Side-chain replacements in a minibinder against a DUF177 protein

The target, a DUF177 domain-containing protein from Alphaproteobacteria: MYHLPLEFSRPLDVTRVPPQGSTEKISAEAEECAALAVRFGLPAIHGLTAELQVSRWRGEGLKIKGRFTLDLEQTCVVSLEIFRSTLTDTFESYFLPAKAAAGADEAAIEEGDAEPFENGIIDMGEVVAEAAALVLDPYPRKPGVTFADVVDTGASPDEPAQSNPFAELRRLKEGKG

The starting binder, 63 residues long: MTRWERYRERIEILAAVKAALERRGGGNPRALAELSHQIAFFAQRLAARLPEPERRELEELAR

Modelled complex:
């Protein structure tokens, strides 16, 4: 199994979470931002901050609700210019102890409804990094840049490259004909 | 949508965008690298949960 060094590590000791829950605030340092940018292949990450509401869930499990702000640079697929943007979003994640998983808890982990954790540790930095990665624009365009014929993936090879790449992305995301 | 379904959808979207940029004449190397690193991020985590041969198929898609 793959065990990669975490670029932005903020271990949370599950046993120290109060019964009423806790609020955790984390912020990546400049070196951590640089490492995250390298991992994602981005020109730069200038900041990643998050506020996490941690509560107990299903006995020894945890629920984490988070809000993060990512300040980043991406490469415009149309103009090829690097541009800066800010991304803010929220997420919820659920965690169960891997060693204690049985029955319904085991099924939740296998189905992806809950993440297993070991040794009483959940890395909040990795949780936030994953959440941010899920909402990065897969087709980044600098604001104001006119859509050129970047892509022709929905047409026959004989057609001119005049297609709108945004339309192709819509078709892939719809899930129906 | 489950966490694993989100990962699959994300990988498929990223791969489709990458393929489309490559058809445009090789695409911008930086933009292609951005997509590849994001694909690897999700594929690595999803592959940990899959049995063979599904794991192998995913790893090939993420290549």
């Amino acid at each position: 199994m793959y065990h990669l060094p975490l670029e932005f590590s903020r271990p949370l000791d599950v046993t120290r979470v109060p019964p009423q829950g806790s609020t955790e605030k984390i912020s990546a340092e400049a070196e951590e931002c640089a490492a995250l940018a390298v991992r994602f292949g981005l020109p730069a990450i200038h900041g990643l901050t998050a506020e996490l509401q941690v509560s107990r869930w299903r006995g020894e499990g945890l629920k984490i609700k988070g809000r993060f702000t990512l300040d980043l640079e991406q490469t415009c697929v149309v103009s090829l210019e690097i541009f800066r943007s800010t991304l803010t979003d929220t997420f919820e994640s659920y965690f169960l102890p891997a060693k204690a998983a049985a029955g319904a808890d085991e099924a939740a982990i296998e189905e992806g409804d809950a993440e297993p954790f070991e040794n009483g540790i959940i890395d909040m930095g990795e949780v936030v990094a994953e959440a941010a990665a899920l909402v990065l624009d897969p087709y980044p365009r600098k604001p104001g840049v006119t859509f050129a014929d970047v892509v022709d993936t929905g047409a026959s090879p004989d057609e001119p490259a005049q297609s709108n790449p945004f339309a192709e992305l819509r078709r892939l995301k719809e899930g129906k004909g | 949508m489950t966490r694993w379904e989100r990962y699959r959808e994300r990988i498929e979207i990223l791969a489709a965008v990458k393929a489309a940029l490559e058809r445009r004449g090789g695409g911008n190397p930086r933009a292609l690298a951005e997509l590849s690193h994001q694909i690897a991020f999700f594929a690595q985590r999803l592959a940990a949960r899959l049995p063979e041969p599904e794991r192998r198929e995913l790893e090939e898609l993420a290549r």

The binder lays two helices against the target. The site includes a largely nonpolar stretch from Ala133 to Pro140, the acidic Glu115, Glu126 and Glu130, a helix end running from Arg39 to Gly41, and a patch formed by Thr75, Val77, Leu80 and Ile82. All structures and outcomes here come from a model, so they are plausible predictions that no measurement has checked.

Every replacement is in the binder. Each mutant is built from and compared with the reference, meaning the best design so far, which at first is the starting binder.

1. What does Ile13Tyr do in the first helix? It is expected to hurt. Ile13 rests against the target's Pro138, whereas the mutant cannot be placed reliably on the target. A long, polar-tipped ring may fit poorly where a compact hydrocarbon meets the proline. Ile13 stays.

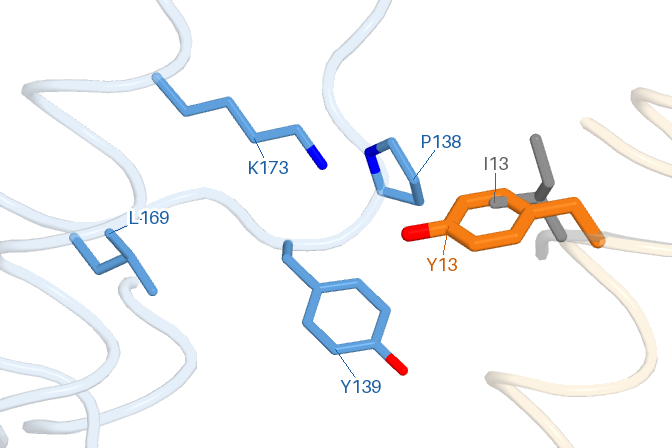
Ile13Tyr near target Pro138 and Tyr139, with the old side chain in gray, the new one in orange and target residues in blue. Dashes in these pictures mark polar contacts in a single prediction; the text counts only contacts that most of the models share.

2. How does Ala20Lys fare? It is predicted to be harmless, but no improvement. Ala20, in the first helix, has no lasting contact, and lysine only grazes the target's Tyr139. This position appears peripheral enough to accept a flexible, charged chain. The reference is unchanged.

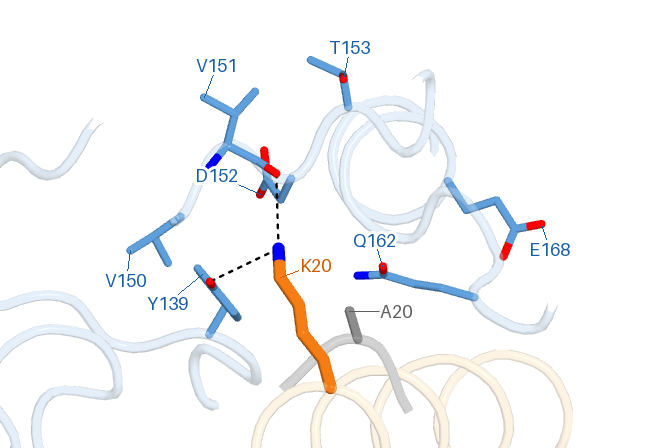
Ala20Lys with target residues including Tyr139, Val150 and Asp152.

3. What comes of Val17Arg, Glu34Gln and Gln44Glu together? The mutant scores about level with the reference, which stays. Arg17 reaches the target's Val77 and hydrogen-bonds to the Pro138 backbone. Gln34 keeps a hydrogen bond to target Thr75 but loses the one to its backbone, and Glu44 gives up the hydrogen bond to target Arg39 despite their opposite charges. The binder shifts, and gains and losses may cancel.

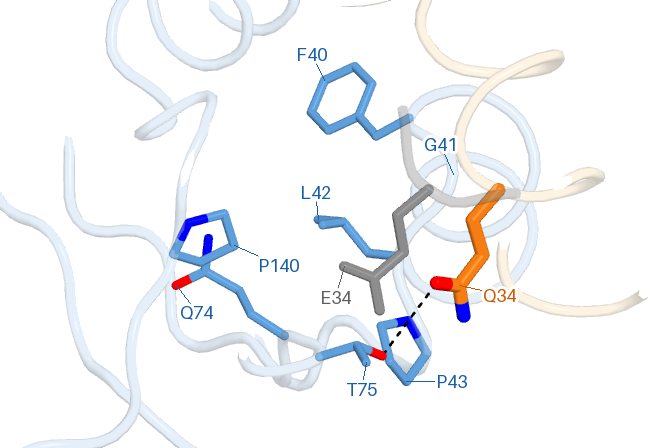
Glu34Gln with target residues including Gly41, Pro43 and Thr75.

4. What happens with Arg24Glu and Glu34Phe? The pair is expected to help. In the binder's loop, Glu24 loses the arginine's hold on target Val150. In the second helix, Phe34 trades hydrogen bonds with target Thr75 for contact with Leu42, Leu136 and Pro138, while the binder's Arg30 takes up bonding to Thr75. Covering nonpolar surface with a ring is the likelier source of the gain, though neither replacement is tested alone. Both enter the reference.

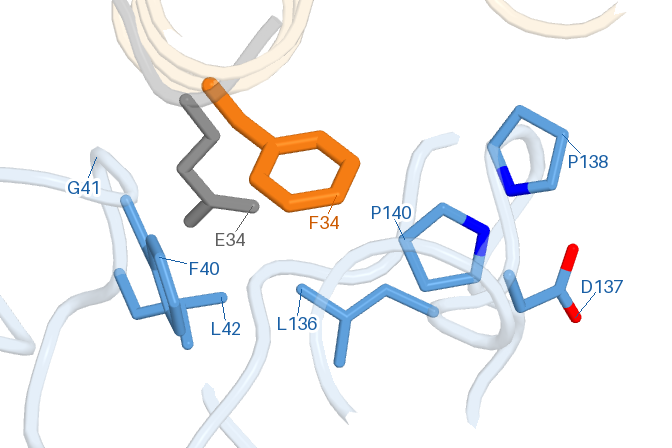
Glu34Phe with target residues including Leu42, Leu136 and Pro138.

5. How does His37Trp compare? It is inferior by the score. His37, in the second helix, lies against the target's Arg39, Phe40 and Gly41. Tryptophan loses Phe40, and the binder's Arg30 loses its hydrogen bonds to target Thr75 and Leu80. The larger ring may disturb how the whole helix sits, so histidine is retained.

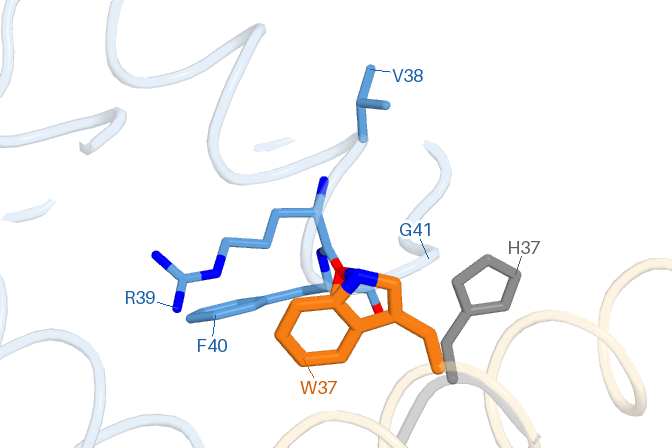
His37Trp beside target Val38, Arg39, Phe40 and Gly41.

6. What is the effect of Glu12His, Phe34Leu and Arg49Glu? They are predicted to be very harmful, and are discarded. No dependable binding position emerges. In the reference, Glu12 has no steady partner, Phe34 covers the target's nonpolar patch and Arg49 touches target Pro116. Leucine may fill the patch less well, and Glu49 would bring negative charge near an acidic region, but these effects cannot be separated.

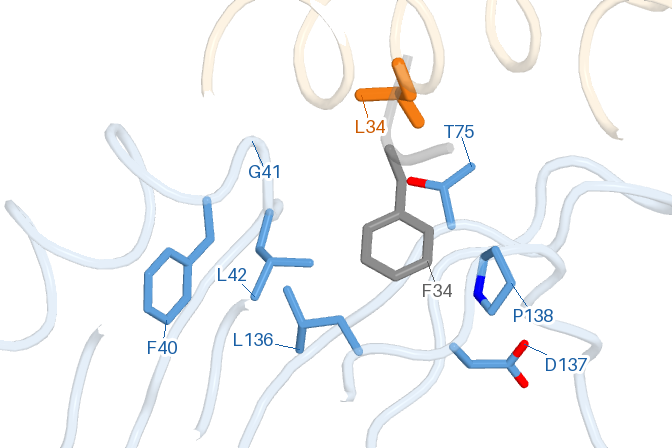
Phe34Leu with target residues including Phe40, Leu42 and Leu136.

7. Where does Arg45Tyr leave the design? The mutant is expected to be a weaker binder. Arg45, in the second helix, forms salt bridges with the target's Glu126 and Glu130. Tyrosine keeps no steady contact, and the binder shifts. A neutral ring cannot replace that charge pairing, which probably explains the decline. Arg45 stays.

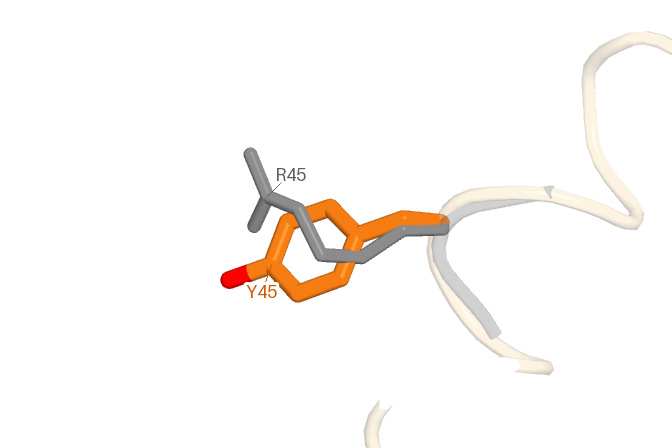
Arg45Tyr, with the old binder laid onto the new pose and no target residue close enough to be drawn.

8. What follows from Arg8Glu, Ala19Ile, Glu24Gln and Phe42Tyr? The mutant scores far below the reference and is dropped. Its placement on the target is uncertain. Of the replaced residues, only Phe42 has steady contacts, with target Ala133 and Leu134. A hydroxyl could be costly against that nonpolar surface, although the other replacements might instead disturb the binder's own fold.

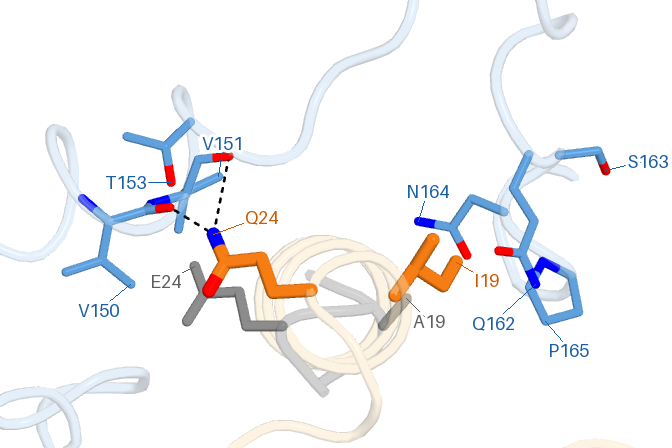
Glu24Gln and Ala19Ile with target residues including Val150, Gln162 and Pro165.

9. What do Tyr7Met, Leu21Phe and Ala33Arg do jointly? They are predicted to be helpful. Met7 still touches the target's Glu130, though it loses the tyrosine's hydrogen bond there and its contact with Leu134. Phe21 settles against target Val77 and Arg33 against Gly41, where their predecessors only brushed the surface. The extra reach may outweigh the lost bond. All three are carried forward, with the credit shared.

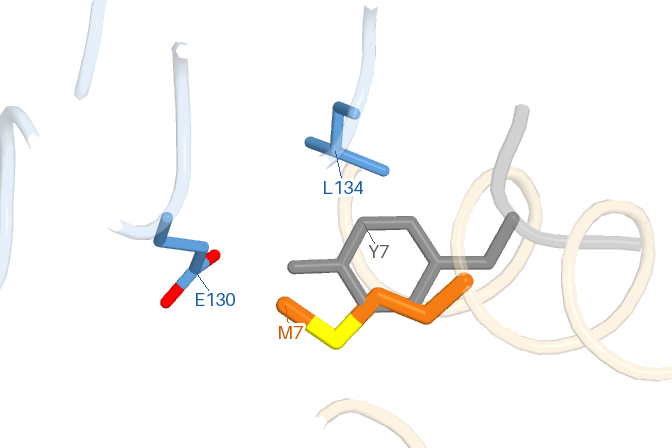
Tyr7Met beside target Glu130 and Leu134.

10. How do Arg30Trp, Arg33Glu, His37Tyr and Arg45Val fare in the second helix? This set is expected to hurt. Trp30 loses the hydrogen bonds to target Thr75 and Leu80, Glu33 leaves Gly41, Tyr37 loses a hydrogen bond to the Val38 backbone, and Val45 cannot form salt bridges with Glu126 and Glu130. The combined loss of polar contacts is a plausible cause, and the reference stands.

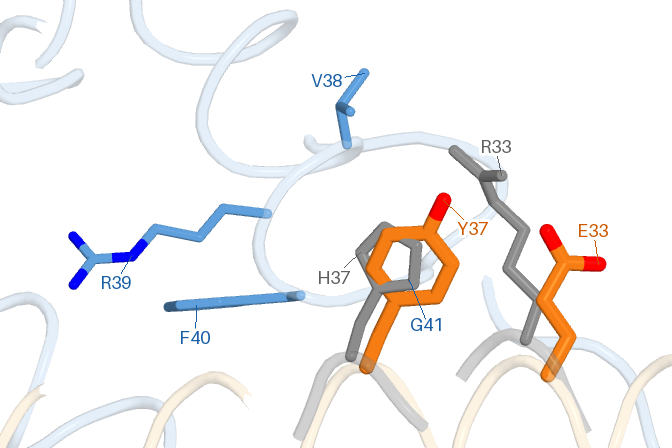
His37Tyr and Arg33Glu beside target Val38, Arg39, Phe40 and Gly41.

11. What about Leu14Met with Asn28Tyr? The score is essentially unchanged. Met14 meets the target's Pro138 as leucine does, and Tyr28, in the loop, meets target Leu80 as asparagine does. Each inherits the same partner, which may explain the tie. Neither is adopted.

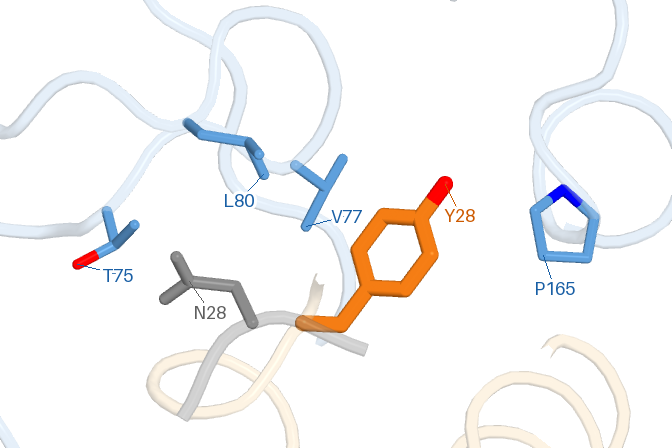
Asn28Tyr with target Thr75, Val77, Leu80 and Pro165.

12. What results from Met7Glu, Glu9Tyr, Ala20Leu and Phe34Tyr? The mutant is expected to be a much weaker binder and is set aside. The model finds no trustworthy arrangement for it. Judging from the reference, Glu7 would face the like charge of target Glu130, and Tyr34 would carry a hydroxyl toward Leu42 and Leu136. Either could matter, as could the added bulk at position 20, near target Pro165, or the ring at position 9.

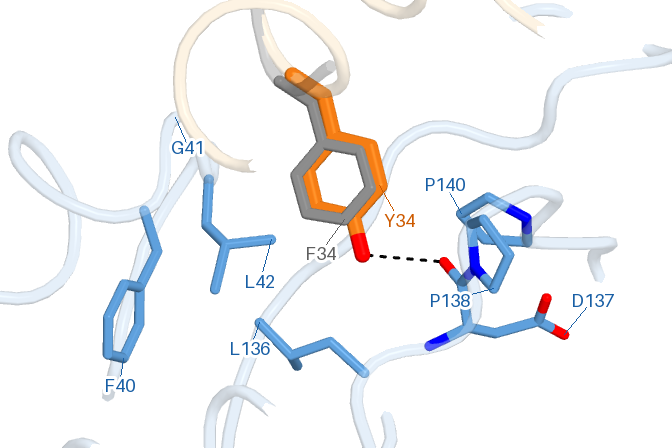
Phe34Tyr with target residues including Leu42, Leu136 and Pro138.

13. How does the pairing of Arg10Met and Phe34Thr do? It scores below the reference, which is kept. Met10 touches the target's Pro138 but cannot reproduce the arginine's hydrogen bonds to the backbone of Ala133 and Leu136. Thr34 bonds to the backbone of target Gly41 but leaves Leu42, Leu136 and Pro138. The new contacts seem poor compensation, though the cost cannot be divided between the replacements.

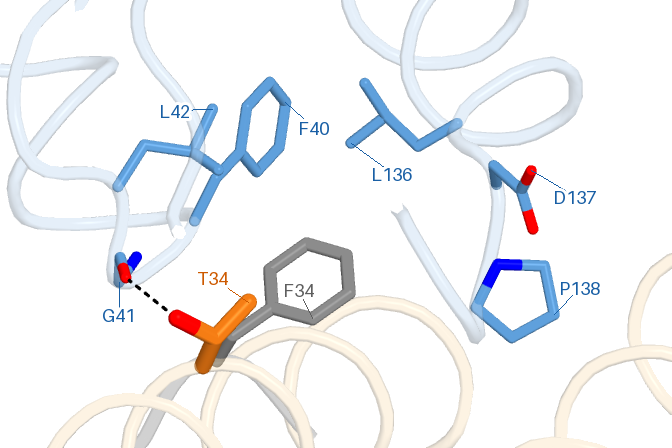
Phe34Thr with target residues including Gly41, Leu42 and Leu136.

14. What does Ala31Ile do in the second helix? It is expected to help. Alanine makes no steady contact, whereas isoleucine reaches the target's Thr75 and Val77, and the binder's Phe34 gains contact with target Pro140. The branched hydrocarbon probably fills space that a methyl group leaves empty. This replacement stands alone, so the gain belongs to it, and it joins the reference.

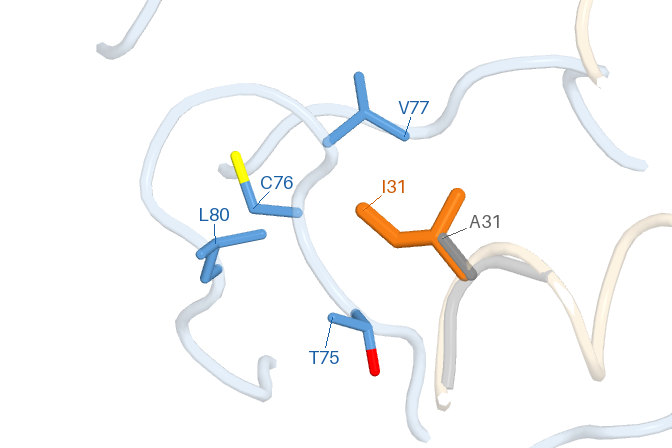
Ala31Ile with target Thr75, Cys76, Val77 and Leu80.

15. What comes of Arg3Lys, Arg10Lys, Gln38Ile and Phe42Leu? The mutant is superior by the score. Lys3 drops hydrogen bonds to target Ser93 and Asp113 but keeps the salt bridges with Glu115 and Glu130. Lys10 bonds to the backbone of target Leu134 and Leu136. Ile38 exchanges a hydrogen bond with the target's Phe40 backbone for nonpolar contact with Phe40 and Leu136, while the binder's Leu42 still meets target Ala133 and Leu134. Better nonpolar fit with the charges preserved may explain the gain, though no replacement is isolated. This mutant becomes the reference.

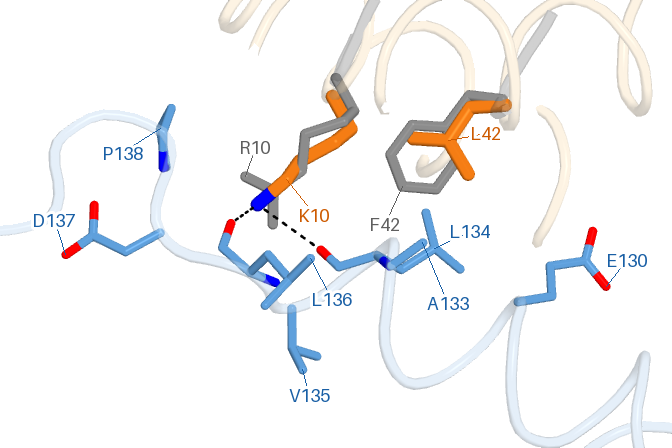
Arg10Lys and Phe42Leu with target residues including Ala133, Leu134 and Leu136.

16. How do Ala15Leu and Val17Tyr compare? They are predicted to make little difference and are not kept. Position 15 stays clear of the target with either residue. Tyr17 lies against target Pro138 and Tyr139, which valine only skims, and the contacts do not explain why this brings no gain.

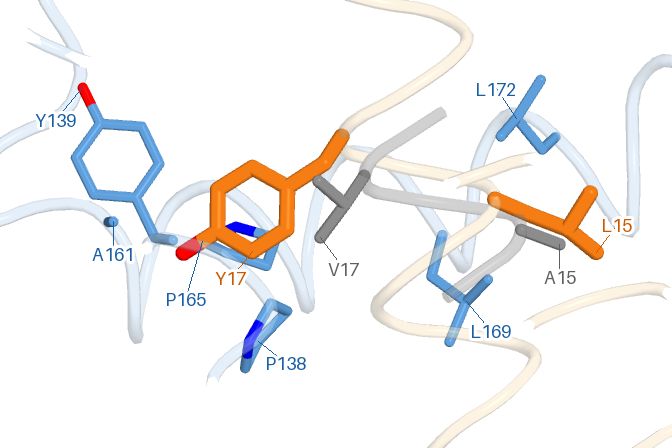
Val17Tyr and Ala15Leu with target residues including Pro138, Tyr139 and Leu169.

17. What happens with Lys10Ala, Val17Asp, Phe21Leu and Arg45Val? The mutant is far inferior by the score, so the reference remains. Ala10 loses the hydrogen bonds to the backbone of target Leu134 and Leu136, Leu21 loses Val77, and Val45 loses the salt bridge with Glu126. Asp17 gains a hydrogen bond to target Tyr139, apparently too little to offset losses spread over both binder helices.

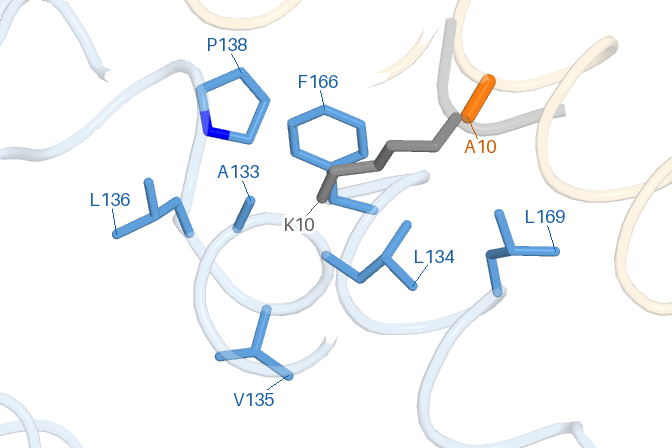
Lys10Ala with target residues including Leu134, Leu136 and Leu169.

The best design is mutant 15, which also carries the replacements from mutants 4, 9 and 14. It scores far above the starting binder, and its interface is modelled with confidence.

Its sequence: MTKWERMREKIEILAAVKAAFEREGGGNPRILRFLSHIIAFLAQRLAARLPEPERRELEELAR

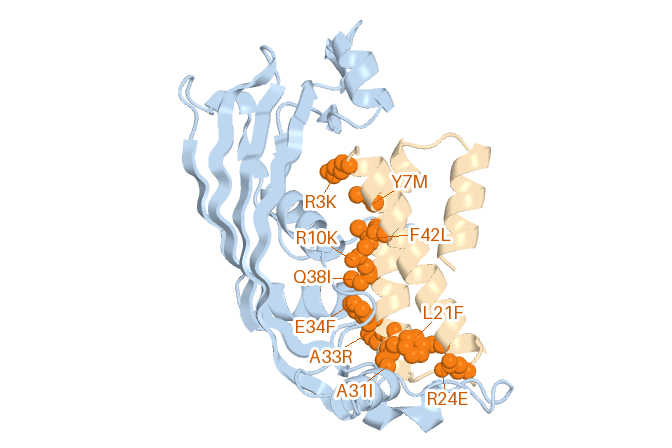
The whole final complex, with the target in pale blue, the binder in pale orange and side chains that differ from the start as orange spheres.

Against this target, the predictions favor a nonpolar center. The binder's Ile13, Leu14 and Leu35 gather around target Pro138, its Phe34 and Ile38 meet Leu136, and its Phe41 and Leu42 cover Ala133. Binder Ile31 and Phe21 extend this surface to target Val77, with Ile31 the only gain traced to a single replacement. Phenylalanine is the favored residue at position 34, although every change there comes with others.

Around that center, the predictions favor positive side chains at binder positions 3 and 45, facing target Glu115, Glu126 and Glu130. They also favor hydrogen-bond donors: lysine or arginine at 10 for the backbone around target Leu136, arginine at 30 for Thr75 and Leu80, and histidine at 37 for the helix end at Arg39.

The clearest things to avoid are tyrosine at 13 or 45 and tryptophan at 37, each predicted to be harmful alone. Evidence from combined replacements also argues, less firmly, against acids at 7 or 49, tyrosine at 34 or 42, and removing the donor at 10. Extra contact at the rim, as at position 17, need not improve predicted binding.